Side-chain requirements for binding a four-helix bundle protein

A binder to this site had to cover a helical surface of small and aliphatic residues while accommodating the glutamates, arginines and amides around them. Burying the nonpolar part risked cutting those polar groups off from water without supplying new partners. The target was a four-helix bundle protein from the candidate phyla of bacteria, and the binder a 64-residue minibinder. All structures and binding effects described here were model predictions, and experiments might show otherwise.

Target sequence: MSNQIQNPNDSKGEPLVPYGASKKRYDLGERTAKFGEEIIEFCQSLPNMLVNRPLINQLVRAGTSIGANYMEADGAESKKDFQHKISIAKKESKETMHWLRMVAKANPAKQEKCRTLWKEAHEFTLIFSSILKKKK

Starting binder sequence: SDEELEKLMSSFKSKPSRRMAKRVYRFLKQAKENGDDPEEVADIQKNLIRFLKYYAKRYDKRQQ

Predicted structure:
Amino acid sequence: MSNQIQNPNDSKGEPLVPYGASKKRYDLGERTAKFGEEIIEFCQSLPNMLVNRPLINQLVRAGTSIGANYMEADGAESKKDFQHKISIAKKESKETMHWLRMVAKANPAKQEKCRTLWKEAHEFTLIFSSILKKKK
Amino acid sequence: SDEELEKLMSSFKSKPSRRMAKRVYRFLKQAKENGDDPEEVADIQKNLIRFLKYYAKRYDKRQQ
């Protein structure tokens, strides 16, 4: 039976971050900011083809909106505003997956990079879903 | 708002923030020069400015 990498000591009560999900939120802020950066870099590496223009624009918008909405959620003044921003970040993560599929179809040579980025966007969808579930 | 972007860029002190601002600026300039839909480009610019603002918040605390 295959299993994921197991770290036998990855979290014992309060190992490194004493309170709440501070470490997790900080890491997610870094992950989404880095993801937006990688999306822009990837789109700038795409061939200058007419079909790519609208795909690039949509992919950049969606991919960078994930981090923008998450970081706005981190500064939210109410629980309701926080949940709204997280739900938007989730929606943008799903849309990013869609545009990555379109880019991969139009640019077969870039399929591997699209798949890597698609996996990260999918992870964001799962993380945001988990955040929203905990408040319910 | 090209002016809002330029003002934001001039306020960045960290290397990562300035580098990202240049990438955003170049992306938007190319989209406009390519003749992409002006309403789409305006929407993208608004979102990229939001992204850049929060991107810079992460890195500029280390600077003056």
């Amino acid at each position: 039976m295959s299993n994921q990498i197991q770290n036998p000591n990855d979290s014992k009560g309060e190992p490194l971050v004493p309170y709440g999900a501070s470490k997790k939120r900080y890491d997610l802020g870094e992950r989404t900011a880095k993801f937006g950066e990688e999306i822009i870099e990837f789109c700038q590496s795409l061939p200058n083809m007419l079909v790519n223009r609208p795909l690039i624009n949509q992919l950049v918008r969606a991919g960078t909106s994930i981090g923008a909405n998450y970081m706005e959620a981190d500064g939210a003044e109410s629980k309701k505003d926080f949940q709204h921003k997280i739900s938007i970040a989730k929606k943008e993560s799903k849309e990013t997956m869609h545009w990555l599929r379109m880019v991969a179809k139009a640019n077969p040579a870039k399929q591997e990079k699209c798949r890597t980025l698609w996996k990260e966007a999918h992870e964001f969808t799962l993380i945001f879903s988990s955040i929203l579930k905990k408040k319910k | 708002s090209d002016e809002e972007l330029e003002k934001l860029m001039s306020s960045f002190k960290s290397k990562p923030s300035r580098r990202m601002a240049k990438r955003v600026y170049r992306f938007l300039k190319q989209a406009k020069e390519n003749g992409d839909d002006p309403e789409e480009v305006a929407d993208i610019q608004k979102n990229l400015i939001r992204f850049l603002k929060y991107y810079a918040k992460r890195y500029d605390k280390r600077q003056q």

Initially, the binder's second helix set Arg23 against target Glu37 and Glu41, and Phe27 against target Ile56 and Val60. Its third helix ran across the site from target Asn57 to Glu30. Each variant was made from the working design, the best so far, and compared with it.

1. For the D43A/R58L variant, predicted affinity held steady. In the binder's third helix, Asp43 had only grazed target Arg61, and alanine made no lasting contact. Binder Arg58 had lain against target Gly29, Glu30 and Met71, forming a salt bridge with Glu30; leucine kept only the packing on Glu30. That salt bridge therefore seemed dispensable, although the starting sequence remained the working design.

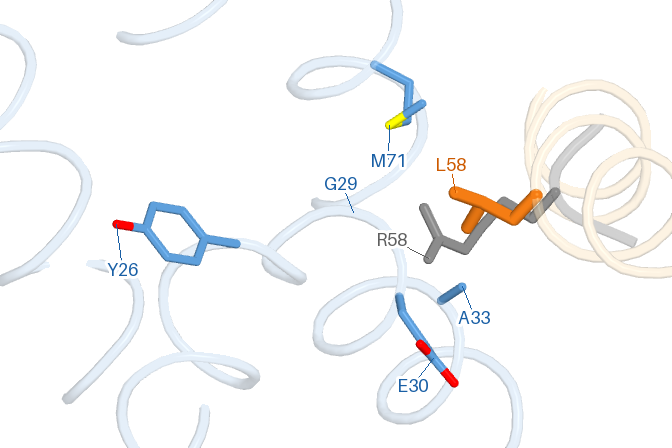
R58L beside target Gly29, Glu30 and Met71, with the old side chain gray, the new one orange and target residues blue. Dashes in these pictures mark polar contacts in a single prediction; the text counts only contacts that most of the models share.

2. F27Y/D43N in the binder weakened predicted binding. Tyr27 preserved the phenylalanine's packing on target Ile56 and Val60 and added a hydrogen bond to Asn57. Binder Asn43 remained as peripheral as the aspartate, while binder Asn34 stopped packing against target Arg53. These small shifts did not clearly explain the decline, and neither substitution was kept.

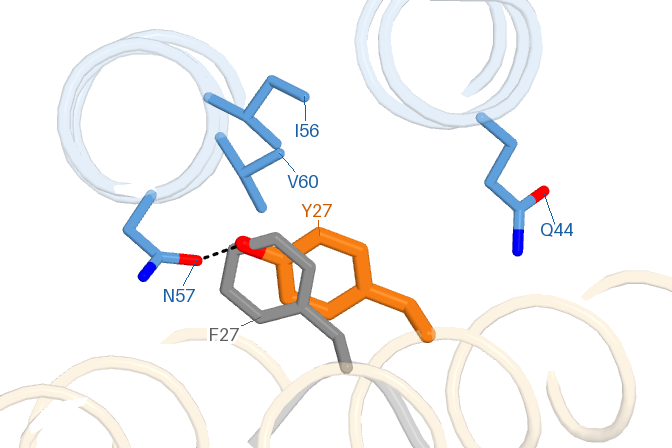
F27Y with target Ile56, Asn57 and Val60.

3. Carrying R23Q/R50Y, the binder was predicted to bind more weakly than the working design. Gln23 retained a backbone hydrogen bond with target Gln44 but lost the salt bridges to Glu37 and Glu41. Binder Arg50 had packed on target Ala68, hydrogen-bonded to Asn69 and paired with Glu72; tyrosine packed on Ala68 and Glu72 and offered the latter a neutral hydrogen bond. Removing positive charge opposite these glutamates was a plausible cost, though neither position could be singled out.

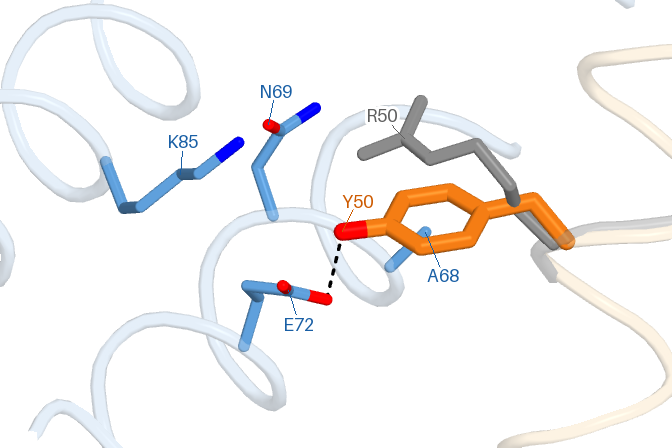
R50Y with target Ala68, Asn69, Glu72 and Lys85.

4. Variant E40K/L48A, modelled against the target, showed a large loss in affinity. Both positions lay in the binder's third helix. Lys40 gave up the glutamate's hydrogen bond to target Gln58, and Ala48 no longer reached Val60 and Thr64, on which leucine had rested. Binder Arg50 also came close to the like charge of target Lys85. A gap in the nonpolar packing and a charge reversal could each have contributed.

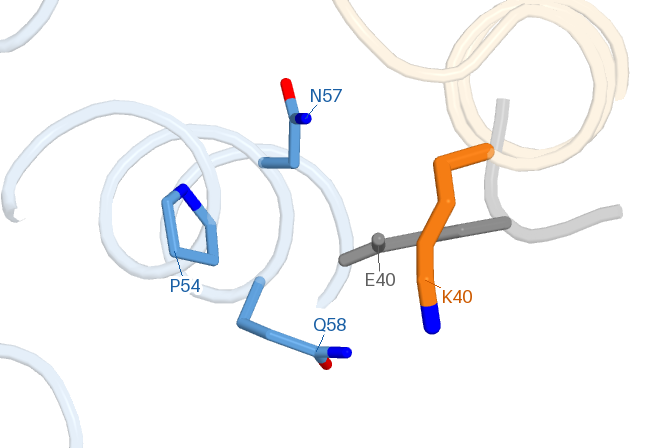
E40K near target Pro54, Asn57 and Gln58.

5. With R23P/N34S, binding was expected to fall far below that of the working design. Pro23 lost the salt bridges to target Glu37 and Glu41, although binder Arg19 took up the one to Glu37. Binder Ser34 still lay against target Arg53 but lacked the earlier backbone hydrogen bond. Proline has no amide hydrogen to donate within a helix, so it may also have strained the binder's second helix.

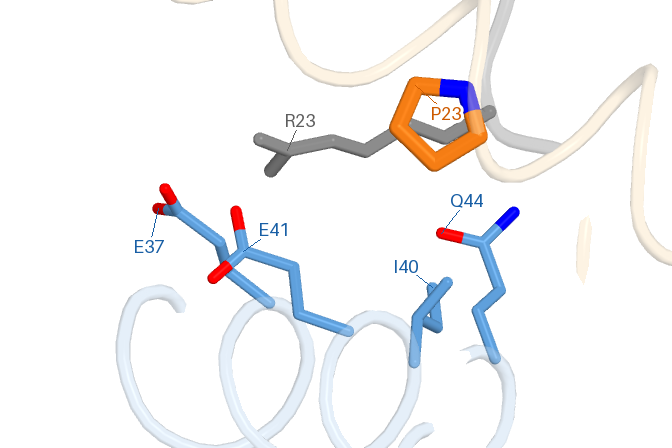
R23P facing target Glu37, Glu41 and Gln44.

6. For the binder in complex with the target, E40G/I44V was predicted to be a strongly affinity-reducing change. Binder Glu40 had hydrogen-bonded to target Gln58, and binder Ile44 had packed against Asn57. The variant could not be placed reliably, so its contacts were unknown. Glycine and valine both favor helices less than the residues they replaced, which might have loosened this end of the third helix.

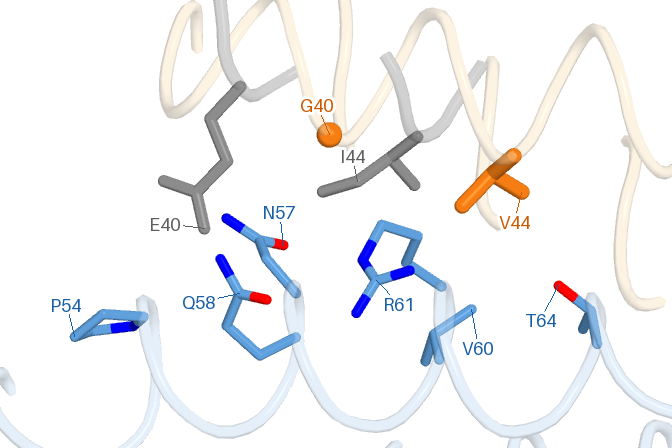
E40G/I44V near target Asn57, Gln58, Val60 and Arg61.

7. For the F12V/R58L variant, predicted affinity improved. Binder position 12, in a loop, made no persistent target contact with either side chain. Leu58 only brushed the target surface around Glu30, but binder Arg62 took over the salt bridge to that glutamate. Binder Tyr54 gained a hydrogen bond to the backbone of target Ala33 and packing on Ala68, while binder Arg23 lost its backbone bond with target Gln44. The end of the third helix may have settled more favorably, but R58L had brought no gain alongside D43A and could not be credited alone. This variant became the working design.

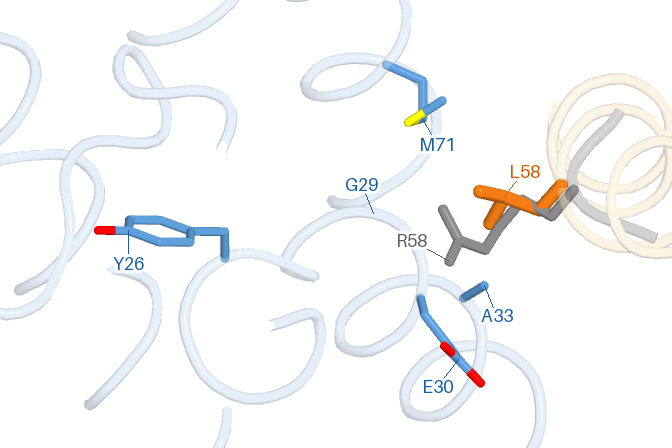
R58L with target Gly29, Glu30, Ala33 and Met71.

8. I44T/N47V, in the binder's third helix, strengthened predicted binding. Ile44 had merely packed on target Asn57, whereas threonine hydrogen-bonded to it and lay against Arg61. Binder Asn47 had hydrogen-bonded to target Thr64, Ser65 and the Arg61 backbone; valine packed against the same residues instead. Binder Phe51 and Tyr54 gained packing on target Ala33 and Gly29, respectively, while binder Asp36 and Glu40 lost hydrogen bonds to target Asn57 and Gln58. Because burying an amide carries a desolvation cost, the exchange may have matched each position better to its surroundings. Both substitutions joined the working design.

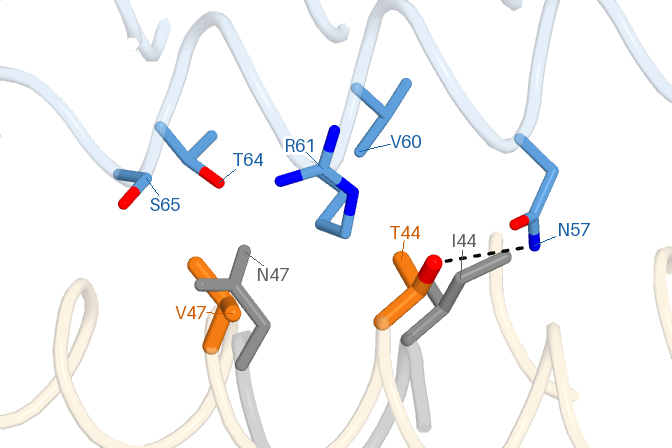
I44T/N47V against target Asn57, Arg61, Thr64 and Ser65.

9. Carrying Q30N/Y54P, the binder was predicted to be far weaker than the working design. No dependable complex emerged. Binder Gln30 had scarcely reached target Gln44, but binder Tyr54 had covered target Gly29, Ala33, Gly67 and Met71, with hydrogen bonds to Thr32 and the backbone of Gly29 and Ala33. Proline, which removed both ring and hydroxyl and could kink the third helix, was the likelier cause.

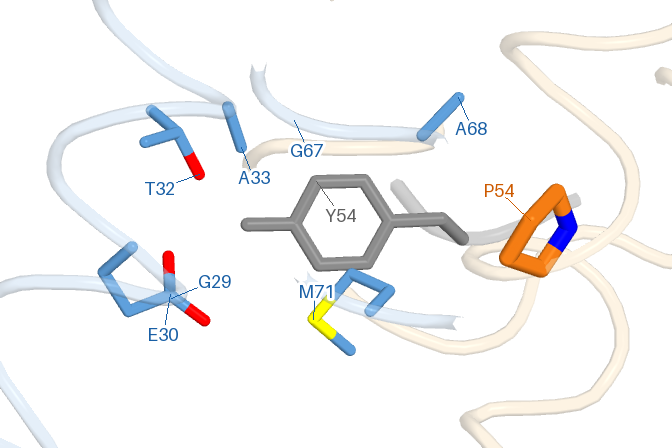
Y54P beside target Gly29, Thr32, Ala33, Gly67 and Met71.

10. Variant R23H/F51S showed a loss in computed affinity. His23 packed on target Glu37, Ile40 and Glu41 but replaced the Glu41 salt bridge with a hydrogen bond. Binder Phe51 had covered target Ala33, Gly36 and Thr64; serine only hydrogen-bonded to the Thr64 backbone, and binder Val47 lost its packing on Thr64 and Ser65. Small target residues leave room for a ring, so serine probably left this space underfilled, although the histidine may have shared the blame.

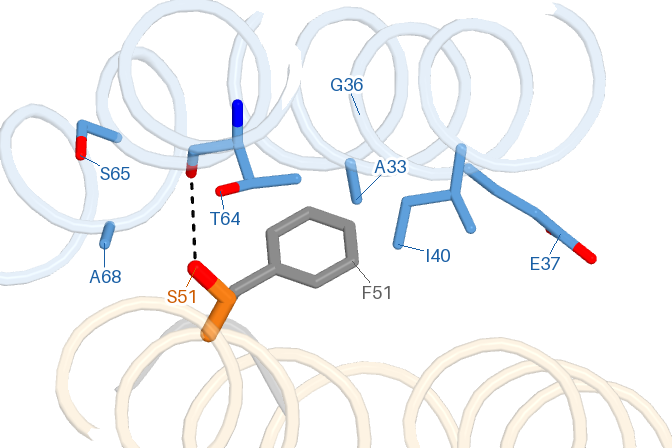
F51S opposite target Ala33, Gly36 and Thr64.

11. With R19K/Q30A, binding was expected to stay about level with the working design. In the binder's second helix, Lys19 did not maintain the arginine's salt bridges to target Glu37 and Glu41, and Ala30 gave up a marginal contact with Gln44. Binder Asp36 regained its hydrogen bond to target Asn57, while binder Val47 and Leu48 lost some packing. Exposed salt bridges often contribute little, and binder Arg23 remained nearby, which may explain the tolerance. The working design was unchanged.

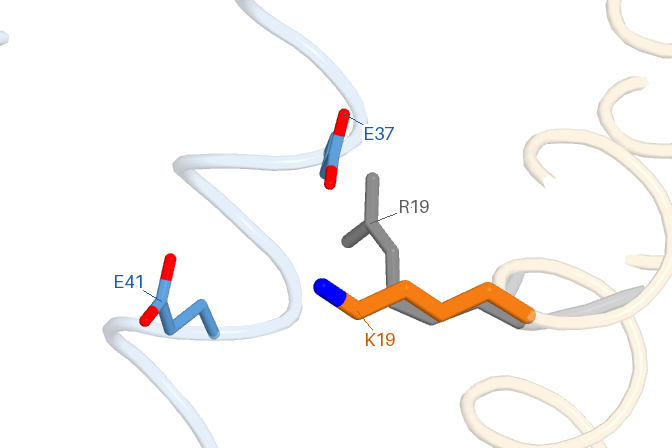
R19K near target Glu37 and Glu41.

12. In the modelled complex, V24R/Y59N was a severely affinity-reducing change, leaving no trustworthy binding arrangement. Binder Val24 had only skimmed target Ile40, and binder Tyr59 had done the same at target Glu30. Such slight contacts did not account for the result. A long, charged arginine may have fitted poorly beside Ile40, or either substitution may have disturbed the binder's own fold.

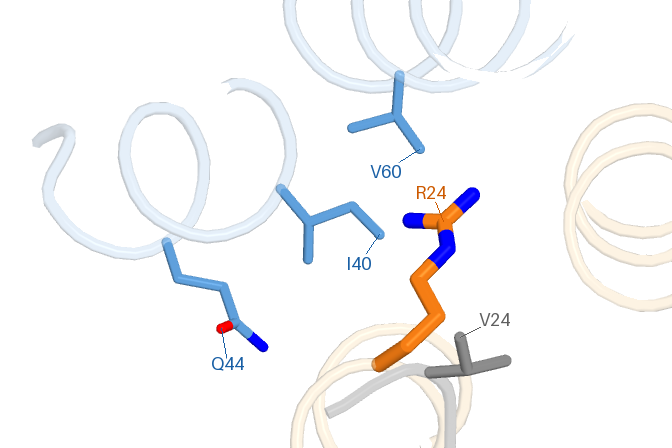
V24R, laid onto the earlier design's pose, with target Ile40, Gln44 and Val60.

13. For the V24R/E40F variant, predicted affinity declined sharply, and the binder's position was again uncertain. Binder Glu40 by now lay only loosely against target Asn57 and Gln58, a polar patch with little to offer phenylalanine. The recurrence of V24R strengthened the suspicion against it, but every replacement of Glu40 had also accompanied a large loss, so the effects could not be separated.

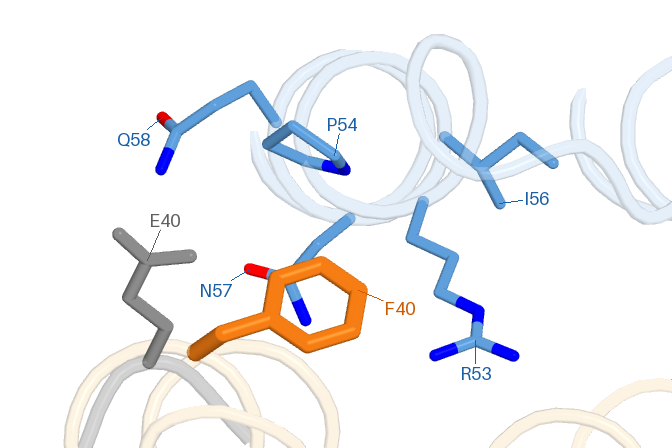
E40F, laid onto the earlier design's pose, near target Arg53, Asn57 and Gln58.

14. V24I/V47P in the binder weakened computed binding. Ile24 remained as marginal to target Ile40 as valine had been. Binder Pro47 kept the packing on target Arg61 but not on Thr64 or Ser65, and neighboring binder Thr44 and Leu48 lost contact with Arg61 and Thr64, respectively. This pattern suggested that proline had distorted the third helix, outweighing new contacts made by the second.

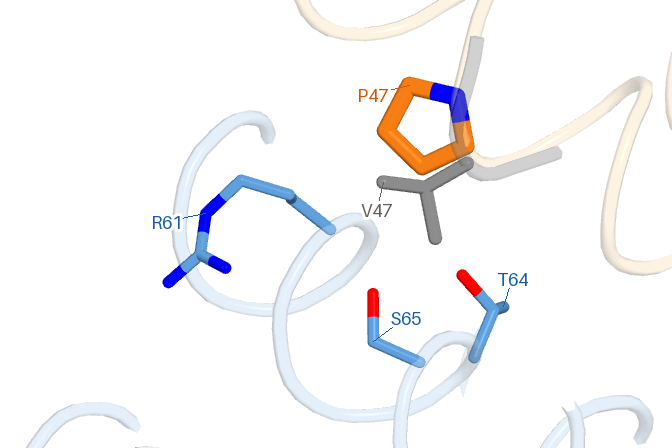
V47P with target Arg61, Thr64 and Ser65.

15. Carrying R50L/F51Y, the binder was predicted to be little different from the working design. Leu50 kept the packing on target Ala68 and shed both the polar bonds to Asn69 and Glu72 and the potentially repulsive approach to Lys85. Binder Tyr51 preserved the ring contacts and added hydrogen bonds to the backbone of target Ala33 and Glu37, while binder Tyr54 lost its bonds to target Gly29 and Thr32. Gains and losses may have cancelled, and the pair was not adopted.

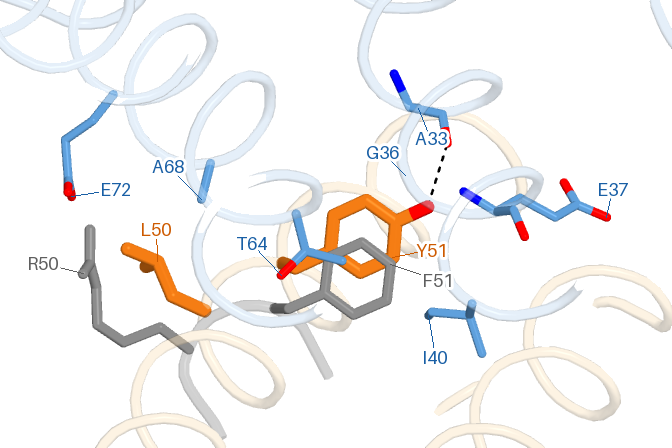
R50L/F51Y with target Ala33, Gly36, Glu37, Ala68 and Glu72.

16. Variant F27Y/L48M showed essentially no change in predicted affinity and was not carried forward. Tyr27 packed on target Ile56 and Val60 as phenylalanine had, this time without bonding to Asn57. Binder Met48 kept the contact with target Val60 and exchanged Thr64 for Ile40, while binder Tyr54 again lost its bonds to target Gly29 and Thr32. Both substitutions conserved nonpolar bulk, a likely reason for the tolerance, and the earlier decline with F27Y evidently depended on its context.

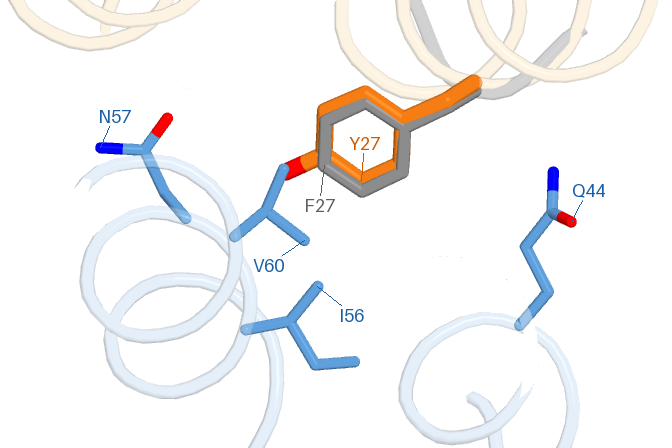
F27Y beside target Gln44, Ile56 and Val60.

17. With R19K/Y54P, binding was expected to drop far below that of the working design, and no reliable complex was obtained. The substitutions removed binder Arg19, which had paired with target Glu37 and Glu41, and the Tyr54 ring, which had spanned target Gly29 to Met71. Since R19K had been tolerated earlier and both Y54P variants fared badly, proline was the probable cause, through lost contacts, a disrupted helix or both.

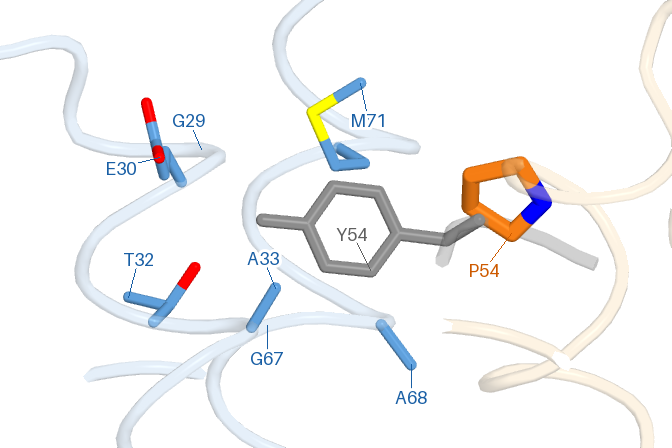
Y54P, laid onto the earlier design's pose, with target Gly29, Ala33, Gly67 and Met71.

The best design overall was variant 8, which carried F12V/I44T/N47V/R58L. It was predicted to bind far better than the starting design, with a confidently modelled interface.

Final binder sequence: SDEELEKLMSSVKSKPSRRMAKRVYRFLKQAKENGDDPEEVADTQKVLIRFLKYYAKLYDKRQQ

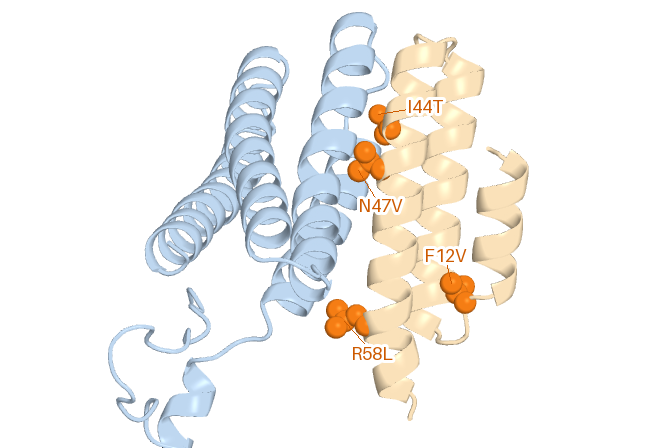
The final complex, with the target pale blue, the binder pale orange and side chains differing from the start as orange spheres.

The predictions favored an intact third helix presenting aromatic rings to the target's small residues: Tyr54 over target Gly29, Ala33 and Gly67, and phenylalanine or tyrosine at binder position 51 over Ala33 and Gly36. Binder Tyr55 added a hydrogen bond to target Glu37. Around target Val60, they favored an aromatic residue at binder position 27 and leucine or methionine at 48. Binder Thr44 and Val47 were favored as a pair, supplying a hydroxyl for target Asn57 and compact nonpolar packing on Arg61, Thor64 and Ser65.

At the rim, the predictions favored retaining binder Arg23 opposite target Glu41, whereas the binder's salt bridges from positions 19, 50 and 58 appeared replaceable. They disfavored variants with proline in the contacting helices, small side chains at binder positions 48 or 51, arginine at 24, or a replacement for Glu40. Because every substitution was tested in a pair, these preferences remained inferences about individual positions.